The target was a DUF3088 family protein from Bacteroidota.

Target sequence: MALKATIHKDRLFLLNPNFKDERLGAESQFYFCPFNAMLEGVLHYYPELKDKLDITYVDFPRPRKPIIHFLGEENQGTPVLVLPSGQEHSTQLPVQQYRENRFIHGSEGIAAYLAEKYGIALIHP

Starting nanobody, numbered sequentially along the chain: EVQLVESGGGLVQAGGSLRLSCAASGSSFDWILMGWYRQAPGKQRVVVASITGDDKIYYSNSVKGRFTISRDNAKNTVYLQMNSLKPEDTAVYYCWLEDIIGNEYWGQGTQVTVSS

Predicted starting complex, target first:
């Protein structure tokens, strides 16, 4: 059929916590990403989202092949949400495009999309 | 799109100094981390110095005390002042940036060669 399967659910890529970052020192501490953590909190507050989303976790180092598959090498940042094919959305959302795939980078834009589509609470300003 | 252009590399005698510059161009952008990597012949690219968006600075142990990273936000430029250079500092130096959404950008690199 199609070379790549049509995405039927929003696909959310999140970053595993407890990573090291050599850019912060040879003896760097373990870290978590606050932007990914915010969306983990959203999933905790609204656990029904877990049945509505395809959630994939990636490790900190590049290459992040699961993301590259959809978005190419230049768009490996997390958190990122890939929209299903044909998904309508308001023009206020920060939707980007790579080839046939539309996506939102960043916890604030993703939270806004989830609120618009699934009716969860809005992020407090 | 962000583009990074390095300058200031060259040949210098041991004990000498060089100042590298990295000009970032493109639309205005938010970044969380900028810095310099280097790659010596036959070795992996490794971090040399970095500066966060809130001005926290890191240096690798091999350059601490000799190199200074700084920035000029008005010119969208990051600098690496390299003093007391040693032959082991010989490498291609790459400017690097990670933006607020986690995308990475790299310069083309500038050669630094330190003769004994």

All structures and binding outcomes here were predicted by computer, and none was measured.

## Trial 1: position 98

Changing E to R at position 98, in the binder's CDR3, gave a predicted loss against the starting design, the initial baseline. E98 had formed salt bridges with the target's R23 and R62. Reversing its charge probably turned attraction into repulsion, and the variant could not be placed reliably on the target.

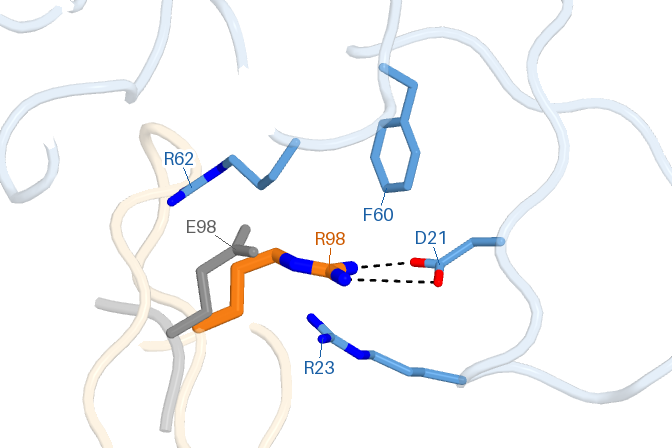
E98R near target D21, R23, F60 and R62, with the old side chain gray, the new one orange and target residues blue. Each close-up shows one of several predicted models, with close polar atoms joined by dashes; the discussion ignores those that don't recur across predictions.

## Trial 2: position 58

With Y to Q at position 58, in CDR2, the modelled interaction got much weaker. The binder's Y58 had rested against the target's R23, L24 and G25. Glutamine left the binding arrangement uncertain, perhaps because a flexible, polar side chain could not replace a broad ring against this loop.

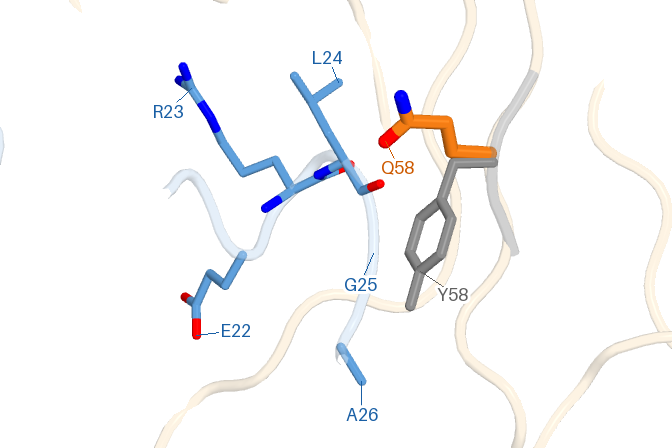
Y58Q laid onto the earlier design's pose, with target residues E22 through A26.

## Trial 3: positions 58 and 104

Y to V at position 58, together with E to Y at position 104 in CDR3, scored far below the baseline. Valine offered less surface to the target's R23 to G25 stretch, while tyrosine removed the charge behind the binder's E104 salt bridge with target R62. No dependable complex emerged, and either mutation could have been responsible.

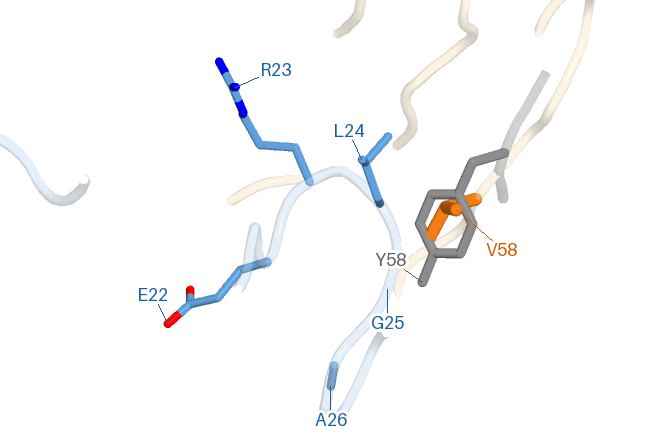
Y58V beside target residues E22 through A26.

## Trial 4: positions 50 and 98

Pairing S to I at position 50, in CDR2, with E to D at position 98 was inferior by the score. The binder's S50 had hydrogen-bonded to the backbone of target R23, something an isoleucine side chain cannot do. Aspartate kept the negative charge at 98 but had less reach toward the target's arginines. The pose was uncertain, and the two effects could not be separated.

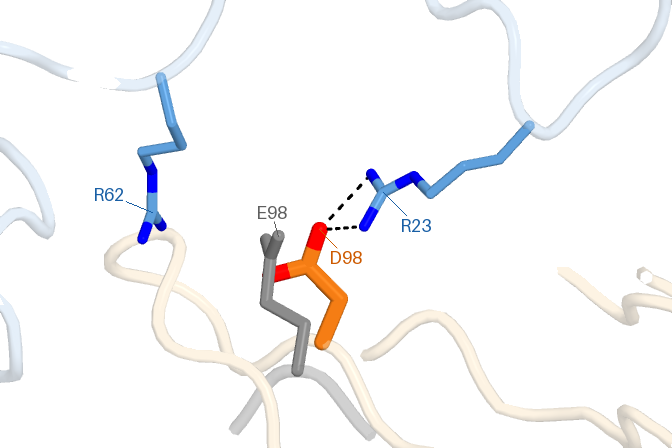
E98D with target R23 and R62.

## Trial 5: position 103

N to D at position 103, in CDR3, brought a large predicted loss. The binder's N103 had hydrogen-bonded to the target backbone at Q76 and G77. Aspartate is similar in shape, but it trades a hydrogen-bond donor for a negative charge, which may have suited that backbone poorly. The variant found no convincing fit.

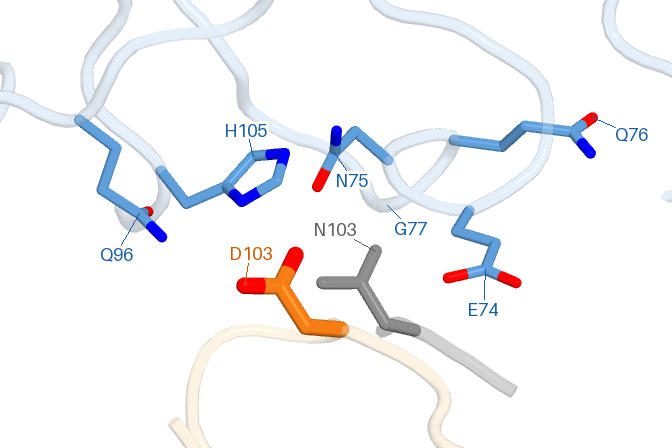
N103D among target E74, N75, Q76, G77, Q96 and H105.

## Trial 6: position 102

The modelled interaction weakened with G to S at position 102, also in CDR3. The binder's G102 had used its backbone to hydrogen-bond with target R62. Serine has the same backbone atoms, yet its complex was poorly defined, so the loop may have needed glycine's flexibility or small size.

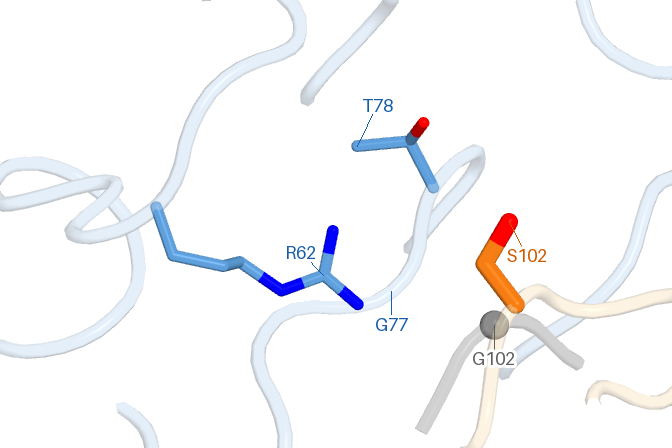
G102S near target R62, G77 and T78.

## Trial 7: position 33

L to E at position 33, in CDR1, was far inferior by the score. The binder's L33 had leaned on target R23. An acid might seem a natural partner for arginine, but this one yielded no trustworthy pose. Arginine also has a hydrocarbon stem, and a nonpolar fit against it may have mattered more than another charge.

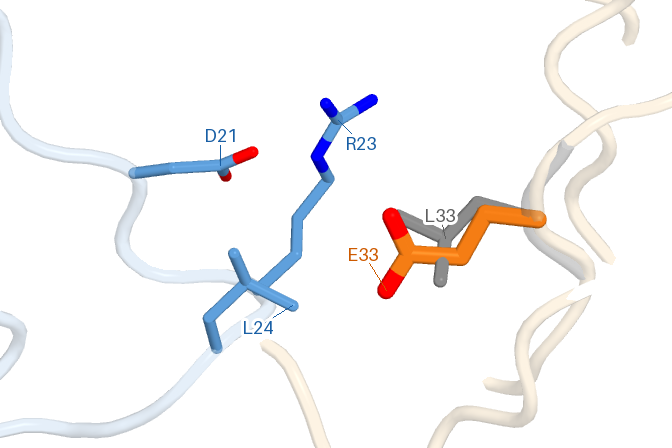
L33E laid onto the earlier design's pose, with target D21, R23 and L24.

## Trial 8: position 50

S to P at position 50 scored below the baseline. Proline lacks the hydroxyl with which the binder's S50 could bond to the backbone of target R23, and it may also have distorted the strand. The prediction settled on no clear complex.

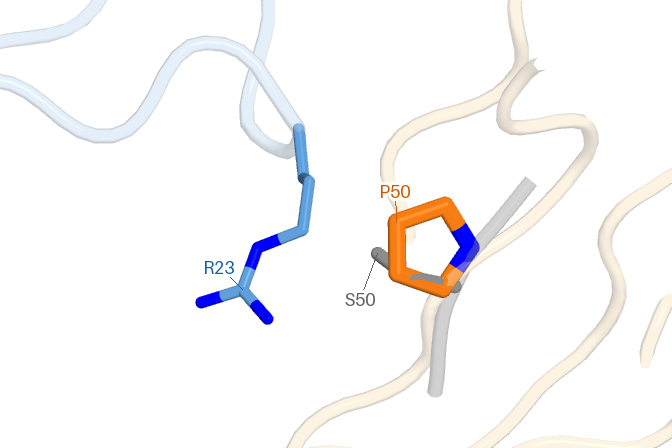
S50P beside target R23.

## Trial 9: position 101

A predicted loss followed I to P at position 101, in CDR3. The binder's I101 had lain against target H105. Proline has less reach and restricts the backbone, either of which could explain why the variant lacked a reliable placement.

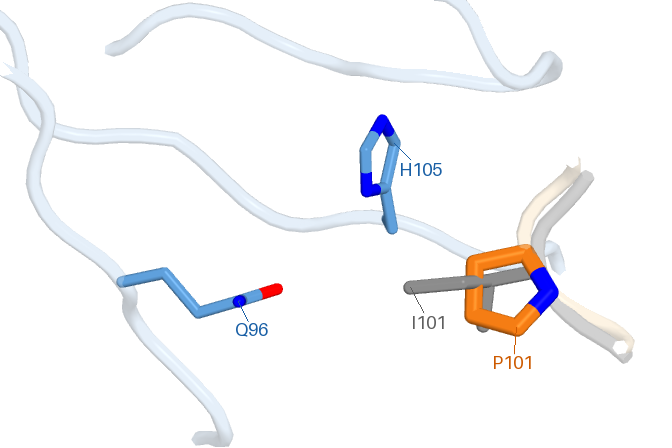
I101P laid onto the earlier design's pose, with target Q96 and H105.

## Trial 10: positions 58 and 103

Combining Y to T at position 58 with N to T at position 103 made the modelled interaction much weaker. The binder gave up both the ring that covered target R23 to G25 and the amide that reached the backbone of target Q76 and G77. Threonine may have been too short for either job, but the unresolved pose did not show which mattered more.

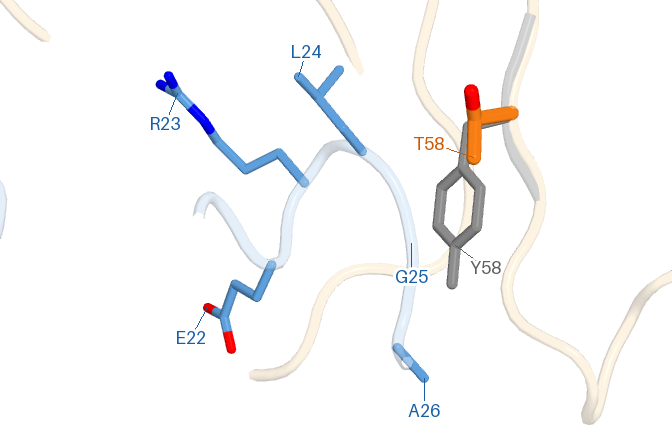
Y58T laid onto the earlier design's pose, with target residues E22 through A26.

## Trial 11: position 57

I to T at position 57, in CDR2, produced a predicted gain. Neither side chain touched the target consistently, so the contacts did not explain the result. T57 was carried forward in the new baseline.

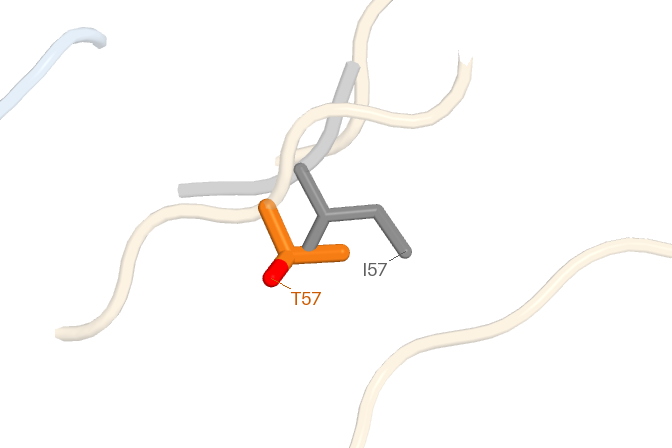
I57T, with no target residue close enough to be drawn.

## Trial 12: positions 33 and 104

L to W at position 33, alongside E to Y at position 104, scored far below the new baseline. In that baseline, the binder's L33 touched target R23 and L24, while its E104 formed a salt bridge with R23 and lay against R62. Two bulky rings may have crowded this patch, though neither was tested alone and the variant's pose was unreliable.

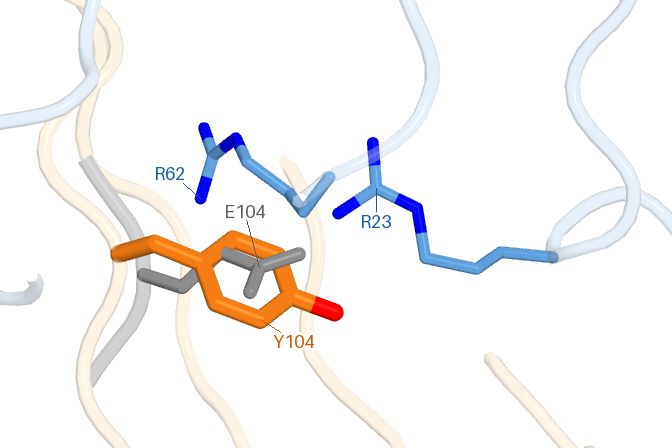
E104Y near target R23 and R62.

## Trial 13: position 98

E to Y at position 98 was inferior by the score. Tyrosine can stack against arginine, but it could not reproduce the salt bridges from the binder's E98 to target R23 and R62. No well-defined complex formed in the prediction, again suggesting that the negative charge mattered.

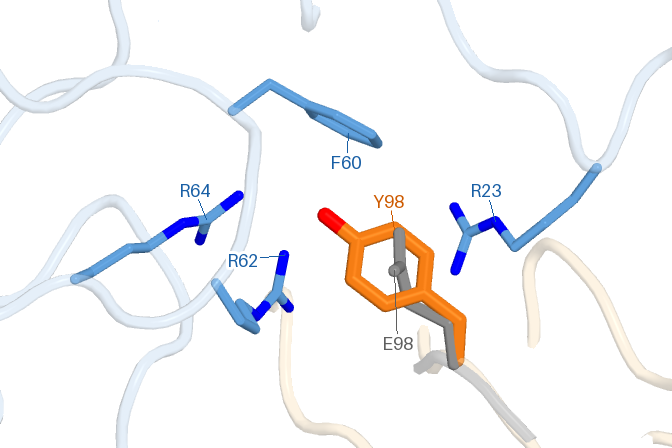
E98Y laid onto the earlier design's pose, with target R23, F60, R62 and R64.

## Trial 14: position 33

L to F at position 33 led to a large predicted loss. Phenylalanine kept the site nonpolar, yet the binder's fit against target R23 and L24 gave way to an uncertain pose. Since glutamate had also fared poorly, the position seemed to need leucine's size and shape as well as its hydrophobicity.

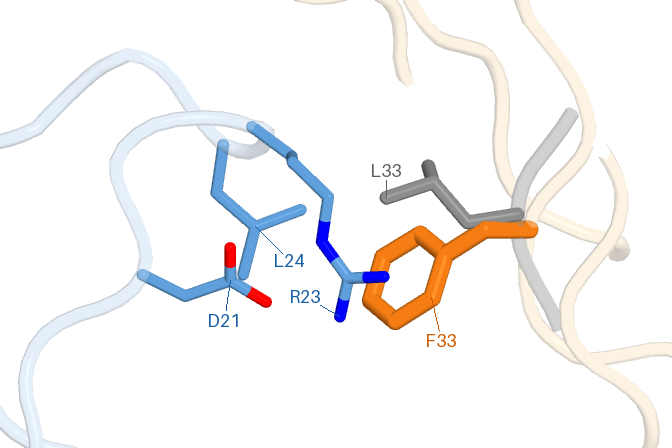
L33F beside target D21, R23 and L24.

## Trial 15: positions 53 and 104

G to S at position 53, in CDR2, plus E to I at position 104 made the modelled interaction stronger. Position 53 had no consistent target contact before or after. The binder's I104 stayed against target R62 but gave up the salt bridge to R23, and its framework residue Y37 gained a hydrogen bond to target E22.

That salt bridge therefore looked dispensable, perhaps because the binder's E98 still paired with R23. Neither mutation could be credited alone, and both joined T57 in the baseline.

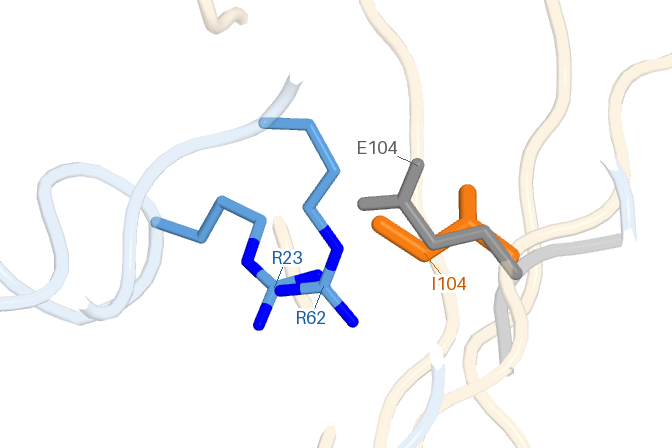
E104I with target R23 and R62.

## Trial 16: position 98

With E to I at position 98, the design scored far below the updated baseline. The binder's E98 had held a salt bridge to target R23, and without it no credible pose appeared. With position 104 already neutral, this mutation may have left the arginine without an acidic partner on the binder.

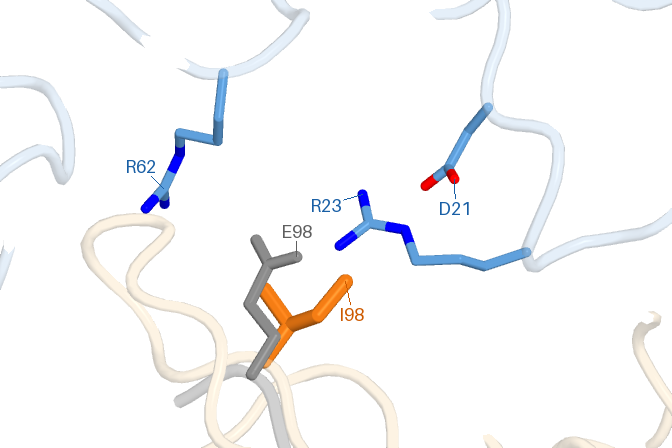
E98I near target D21, R23 and R62.

## Trial 17: position 101

I to F at position 101 was superior by the score. Like I101, the binder's F101 made a backbone-to-backbone hydrogen bond with target T78 and rested on H105, but it also reached G106. The ring probably covered more of this surface while preserving the backbone pairing, which proline could have disturbed. F101 was kept.

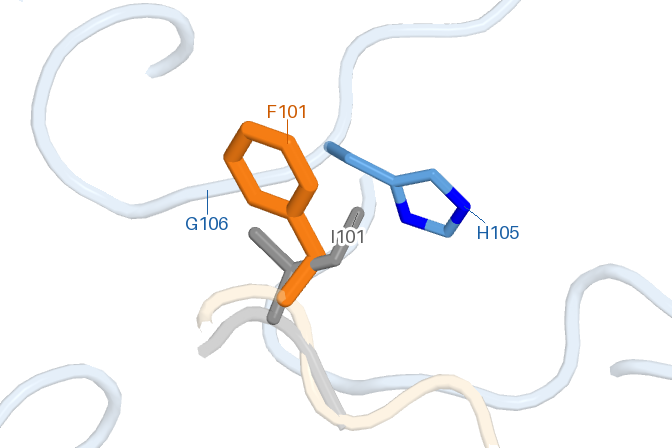
I101F beside target H105 and G106.

## What the predictions favor

The best design came from trial 17 and carried I to T at position 57, G to S at position 53, E to I at position 104 and I to F at position 101. It scored far above the start, with moderate confidence in its predicted interface.

Final sequence: EVQLVESGGGLVQAGGSLRLSCAASGSSFDWILMGWYRQAPGKQRVVVASITSDDKTYYSNSVKGRFTISRDNAKNTVYLQMNSLKPEDTAVYYCWLEDIFGNIYWGQGTQVTVSS

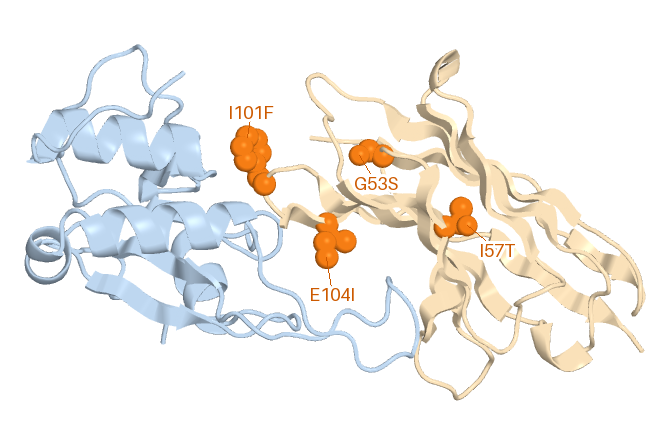
The whole final complex, with the target pale blue, the binder pale orange and side chains that differ from the start as orange spheres.

The predictions favored a binder that surrounded the target's R23. Binder residues L33, Y37, V47 and W96 lay against it, S50 bonded to its backbone and E98 met its charge. On either side, the binder's Y37 hydrogen-bonded to target E22 and its Y58 covered target L24. The preferred side chains were leucine at 33, a small hydroxyl at 50, an aromatic ring at 58 and glutamate at 98.

CDR3 carried the rest of the interface. There the predictions favored phenylalanine at 101 against target H105 and G106, glycine at 102 for a backbone bond to target R62, and asparagine at 103 for hydrogen bonds to target G77 and H105. Position 104 accepted nonpolar isoleucine against R62, at least alongside serine at 53.

The changes to avoid, by these predictions, were removing the acid at 98 or the ring at 58, putting an acid or a ring at 33, placing proline at 50 or 101, and introducing serine at 102 or aspartate at 103.